Biochemist: An aspartate on a helix of our target, a phage tail assembly chaperone from Pseudomonadota, sits ringed by nanobody side chains.

The target sequence is MNYKSLLKPNSAPTEIPALGQKVFVRRLSSTELDDYLKAIDRETDNDKLNVLGIELFLGALVNEDGSKPKKTDLPTVAELLAVHAPGDLKEAVMDVQRNSYGTLETARKN

The starting nanobody is EVQLVESGGGLVQAGGSLRLSCAASGSLDGILAMGWYRQAPGKQRVVVASIRTDGKPRYSNSVKGRFTISRDNAKNTVYLQMNSLKPEDTAVYYCWLFMPFGDKYWGQGTQVTVSS

Structural biologist: That is target D41, numbering each chain sequentially rather than by antibody convention. Every structure and effect here comes from computational prediction, not measurement. Each candidate is built on and compared with the reference, the best design so far.

Biochemist: F98→L changes a CDR3 residue resting against target Y36, I40 and L49. Is predicted binding increased, decreased or unchanged?

Structural biologist: Greatly decreased, with no reliable pose. Leucine probably cannot cover this hydrophobic patch as the ring does.

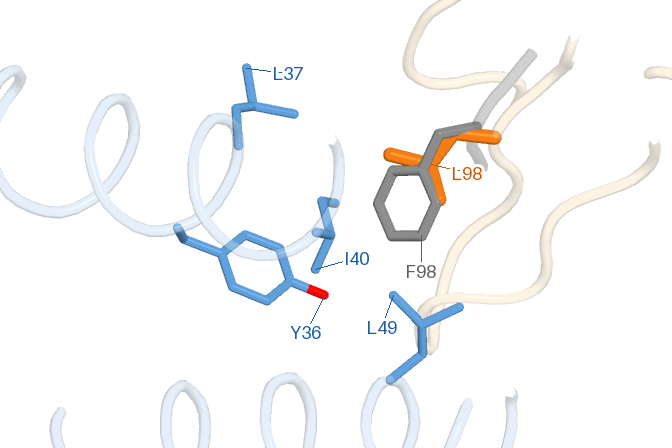
F98→L, with the old side chain in gray, the new in orange, and target Y36, L37, I40 and L49 in blue. Throughout, dashed lines are the polar contacts of just the one model drawn; the discussion ignores those that don't recur across predictions.

Biochemist: In CDR1, L32 lies against target L37. Would L32→G be expected to bind less well?

Structural biologist: Yes, less well. Glycine makes no lasting contact, and although binder V47 now reaches target D41, that apparently cannot offset the lost hydrophobic packing.

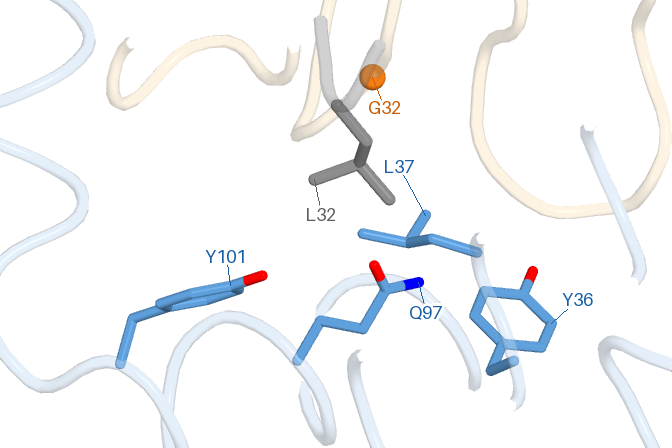
L32→G beside target Y36, L37, Q97 and Y101.

Biochemist: Take D29→Q + L32→V + R58→L + W96→R, spanning all three CDRs. D29 pairs with target R98, L32 meets target L37, R58 pairs with target D34 and D41, and W96 leans on that same D41. Is predicted binding worse?

Structural biologist: Yes, far worse, and the nanobody's placement is uncertain. Lost salt bridges may contribute, but no single replacement can be blamed.

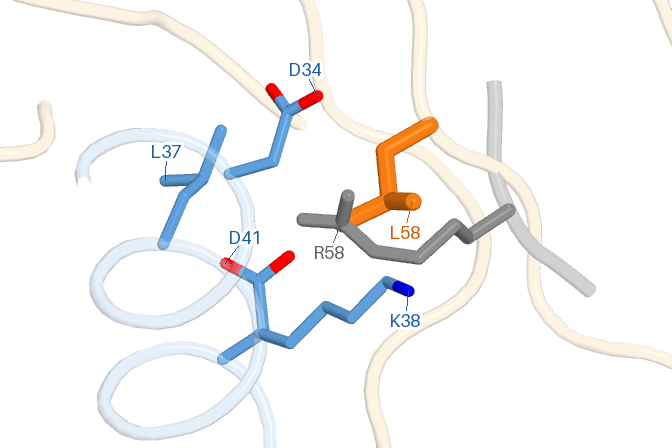
R58→L beside target D34, L37, K38 and D41.

Biochemist: In G30→Y + R52→K + F98→Y + F101→W, G30 grazes target N110, CDR2's R52 engages target D34 and L37, and F98 covers its patch. CDR3's F101 contacts target N50, I54, P86, L89 and K90. Is the prediction better, worse or the same?

Structural biologist: Much worse, without a dependable pose. The larger rings might crowd the interface, though the four effects cannot be separated.

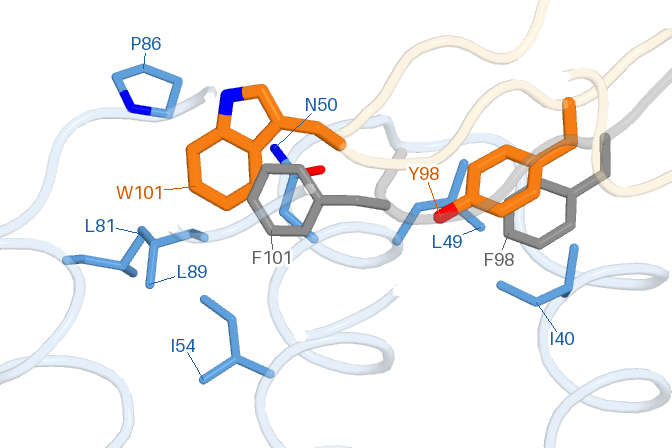
F101→W + F98→Y among target I40, L49, N50, I54, P86 and L89.

Biochemist: F101→T alone removes the ring from that broad contact with target N50, I54 and their neighbours. How would you classify the predicted effect on binding?

Structural biologist: Increased, so this becomes the reference. Threonine only brushes target K90, V93 and M94, but the pose shifts. Binder F98 gains target L37, binder D103 settles against target K90, and the binder's P100 backbone hydrogen-bonds to target Q97. Binder R58 loses its salt bridge to target D34, and binder K104 its bond to the target D41 backbone. The smaller residue may let CDR3 seat better.

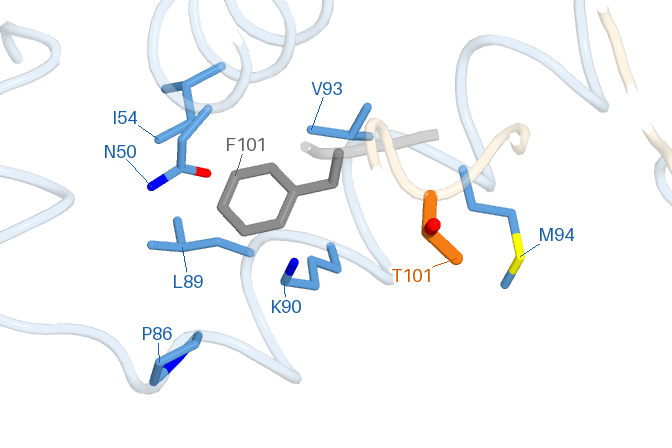
F101→T among target N50, I54, K90, V93 and M94.

Biochemist: CDR3's K104 hydrogen-bonds to the backbone of target I40 and E43 and lies along target I40 and L49. Would K104→M be predicted to bind less well?

Structural biologist: Yes, far less well, and no convincing pose emerges. Methionine keeps a long nonpolar chain but lacks the amino group, suggesting that those hydrogen bonds matter.

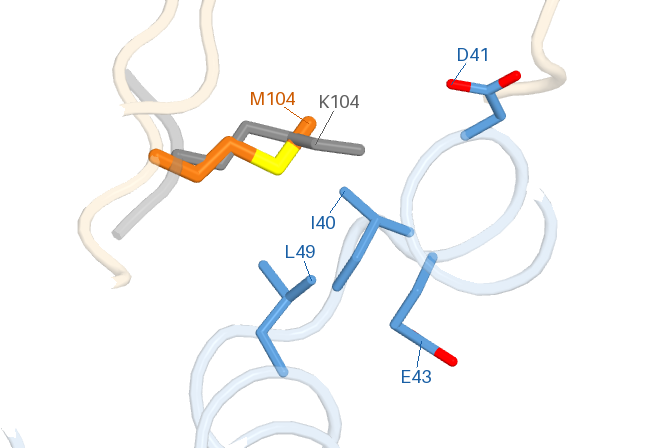
K104→M laid onto the earlier design's pose, with target I40, D41, E43 and L49.

Biochemist: P100, also in CDR3, bonds through its backbone to target Q97. Is P100→I a worse binder in the prediction?

Structural biologist: No, it is better, and is carried forward. Isoleucine keeps that bond and adds packing against target M94 and Q97, which probably explains the gain. Binder R58 also regains its salt bridge to target D34.

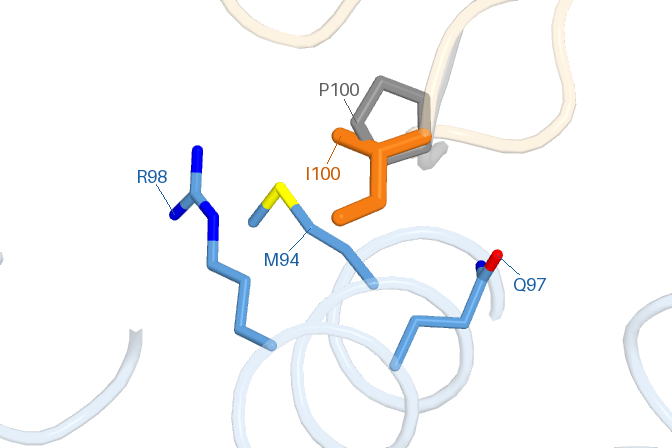
P100→I beside target M94, Q97 and R98.

Biochemist: K104→G removes the side chain that reaches target I40, E43 and L49. Is modelled binding better, worse or the same?

Structural biologist: Far worse, with no trustworthy placement. Since methionine fails too, the common loss seems to be lysine's charged, hydrogen-bonding tip.

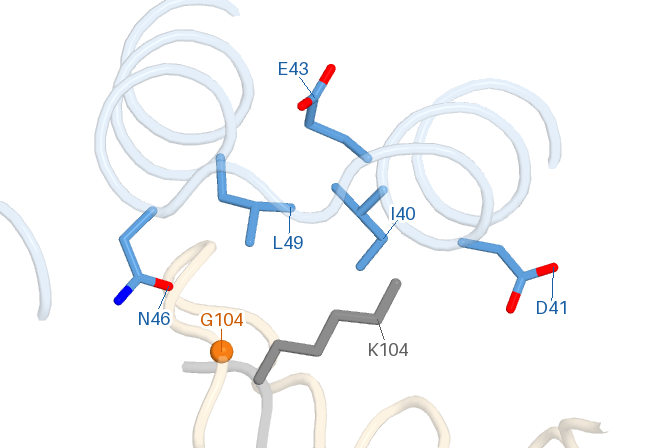
K104→G beside target I40, D41, E43 and L49.

Biochemist: Consider I31→V + A33→I + M34→R + I100→M. The three CDR1 residues have no stable target contact, while I100 touches target M94 and Q97. Does predicted binding rise, fall or hold?

Structural biologist: It falls. Binder I33 reaches target L37 and I40, and M100 adds target R98 and Y101, while V31 and R34 stay out of contact. However, binder F98 loses target L37, and R58 its bridge to target D34. The new bulk may disturb existing contacts, but the responsible replacement is unclear.

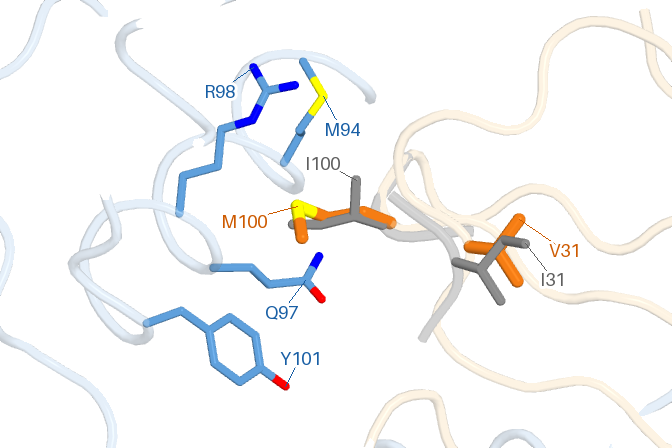
I100→M + I31→V with target M94, Q97, R98 and Y101.

Biochemist: CDR3's G102 just skims target Y36 and L49. Would G102→E be expected to bind less well?

Structural biologist: Yes, less well, although glutamate rests against target K90 and V93. The contacts do not explain it; perhaps the loop needs glycine's flexibility.

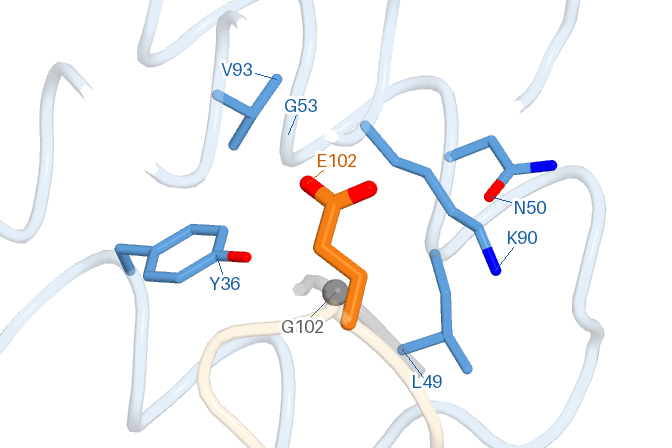
G102→E among target Y36, L49, K90 and V93.

Biochemist: In L32→M + S50→D + F98→Y + D103→L, L32 meets target L37, CDR2's S50 hydrogen-bonds to target D41, F98 covers target Y36, L37 and I40, and CDR3's D103 pairs with target K90. Is predicted binding worse?

Structural biologist: Yes, much worse, and the pose is unresolved. An acid facing target D41 could be repelled, and leucine cannot form a salt bridge, but neither effect is isolated.

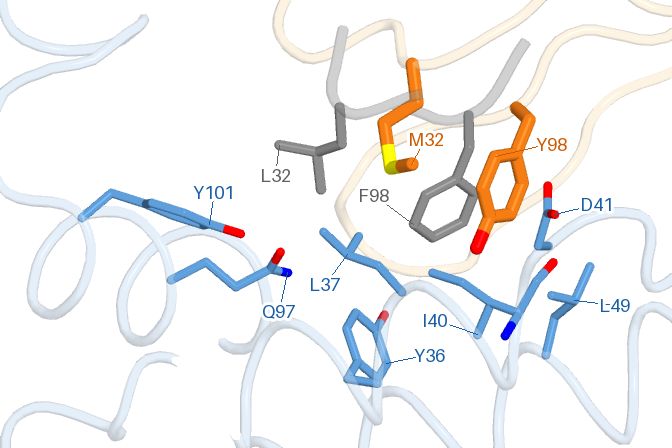
F98→Y + L32→M among target Y36, L37, I40 and Y101.

Biochemist: S50→K puts a positive charge where serine bonds to target D41. Is the prediction better, worse or the same?

Structural biologist: Far worse. Lysine does form a salt bridge with D41, but binder W96 loses its packing there, K56 its bridge to target D34, and R58 its packing on target K38. The position seems too cramped for a long side chain, even one of complementary charge.

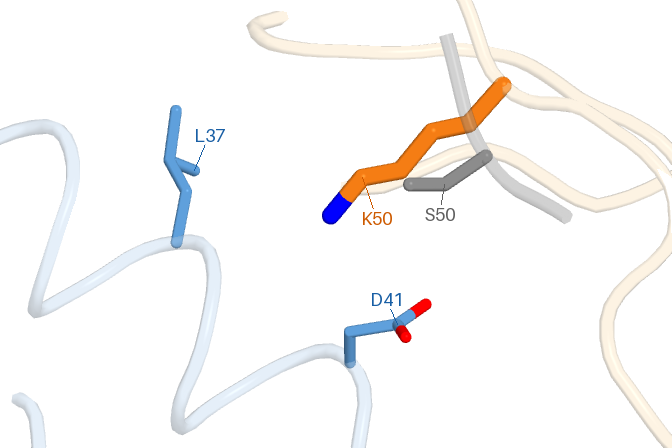
S50→K beside target L37 and D41.

Biochemist: S50→G + R58→T + F98→L + D103→G alters two partners of target D41, the ring on the hydrophobic patch and the partner of target K90. How do you classify predicted binding?

Structural biologist: Sharply decreased, with no credible pose. F98→L alone is very damaging in the starting design and may suffice here, though the others could contribute.

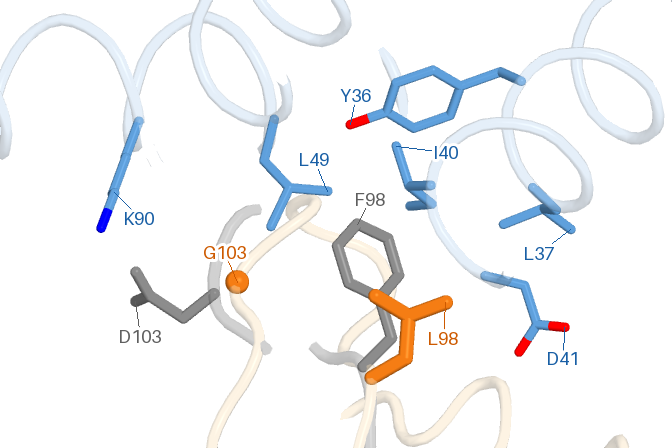
F98→L + D103→G with target Y36, L37, I40 and K90.

Biochemist: In G30→K + A33→T + T53→L + R58→Y, across CDR1 and CDR2, only R58 starts with steady contacts, to target D34, K38 and D41. Would this be expected to bind less well?

Structural biologist: No, better, and all four enter the reference. Y58 hydrogen-bonds to target D34 and lies against it and target K38. T33 grazes target L37 and D41, while K30 and L53 make no lasting contact. Binder R52 gains a salt bridge to target D41, and K104 again bonds to that residue's backbone. This rearrangement may be the benefit, but no one replacement earns the credit.

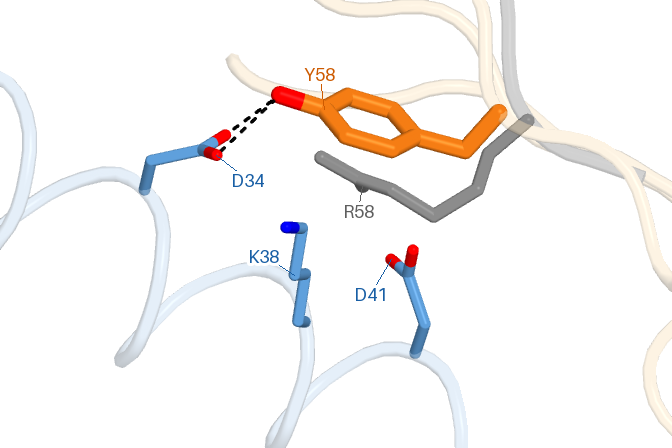
R58→Y beside target D34, K38 and D41.

Biochemist: F98→M swaps the ring on target Y36, L37 and I40 for a flexible chain. Is modelled binding worse?

Structural biologist: Yes, far worse, with no reliable placement. Taken with leucine, this suggests that the patch needs phenylalanine's flat shape as well as its hydrophobicity.

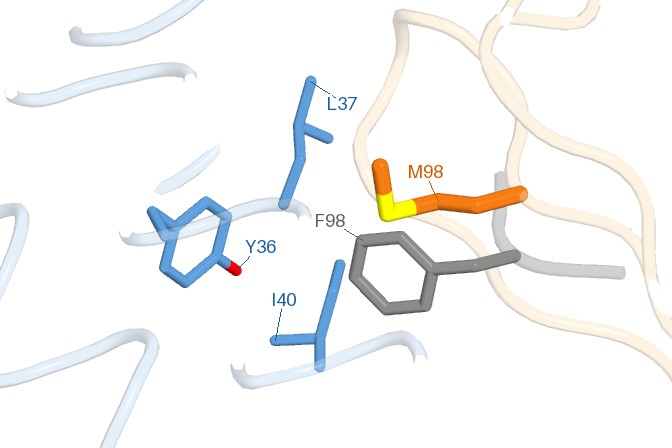
F98→M beside target Y36, L37 and I40.

Biochemist: With I31→V + L53→A + D54→S + I100→M, the CDR1 and CDR2 residues lack stable contacts, and I100 sits on target M94 and Q97. Is predicted binding better, worse or the same?

Structural biologist: About the same, so the reference stands. M100 keeps the backbone bond to target Q97 and touches Q97 and Y101, while binder T101 picks up target M94. Since I31→V + I100→M appears tolerated here, A33→I or M34→R may explain the earlier decline, although the backgrounds differ.

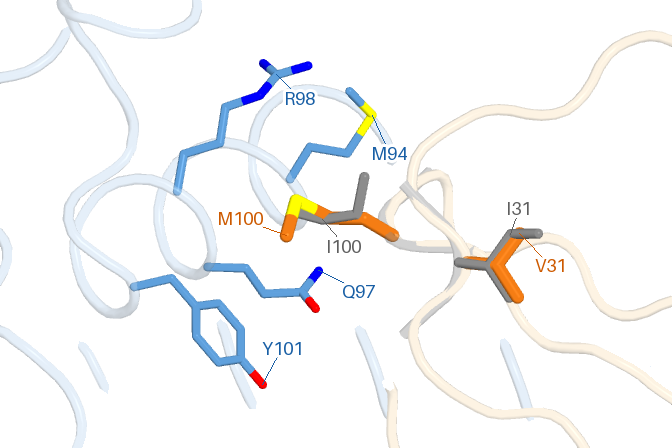
I100→M + I31→V near target M94, Q97, R98 and Y101.

Biochemist: Y58→D replaces the CDR2 ring lying on target D34 and K38. Is predicted binding increased, decreased or unchanged?

Structural biologist: Essentially unchanged, and tyrosine stays. Aspartate holds no steady contact, while binder Y37 gains a bond to the target E43 backbone and T101 meets target M94. The ring's contacts appear dispensable, or are compensated for.

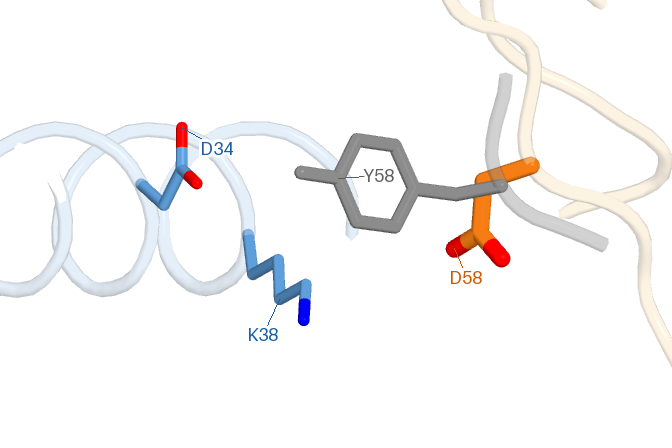
Y58→D beside target D34 and K38.

Biochemist: CDR2's K56 forms a salt bridge with target D34. Would K56→I be predicted to bind less well?

Structural biologist: No, about as well, and lysine is retained. Isoleucine loses the contact, but binder R52 and Y58 also engage target D34 in the reference, which may make this bridge redundant.

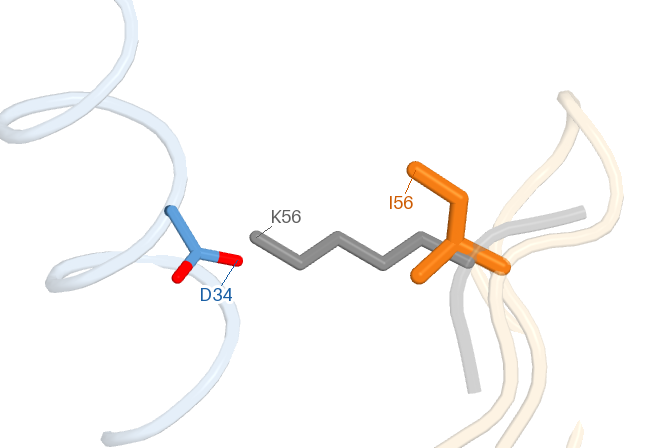
K56→I beside target D34.

Biochemist: Which design is best overall?

Structural biologist: The one carrying G30→K + A33→T + T53→L + R58→Y + P100→I + F101→T. It is predicted to bind far better than the start, with a confidently modelled interface.

Its sequence is EVQLVESGGGLVQAGGSLRLSCAASGSLDKILTMGWYRQAPGKQRVVVASIRLDGKPYYSNSVKGRFTISRDNAKNTVYLQMNSLKPEDTAVYYCWLFMITGDKYWGQGTQVTVSS

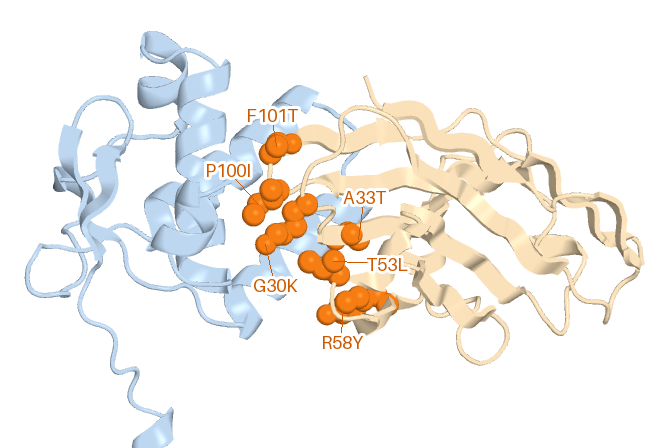
The whole final complex, with the target in pale blue, the binder in pale orange and side chains that differ from the start as orange spheres.

Biochemist: What does this target want from a binder?

Structural biologist: The predictions favor two CDR3 anchors: phenylalanine at 98 on target Y36, L37 and I40, and lysine at 104 bonding to the backbone of target I40, D41 and E43. Between them, they prefer a hydrophobic residue such as isoleucine at 100, threonine over phenylalanine at 101, and glycine at 102. They also favor leucine at 32 against target L37 and a small serine at 50 facing target D41.

The best design has salt bridges from binder D29, R52 and D103, though none is tested alone, and binder positions 56 and 58 look more forgiving. The changes to avoid are replacing either anchor, stripping the side chain from 32, putting glutamate at 102, or forcing a long residue into 50 for the sake of a charge pair.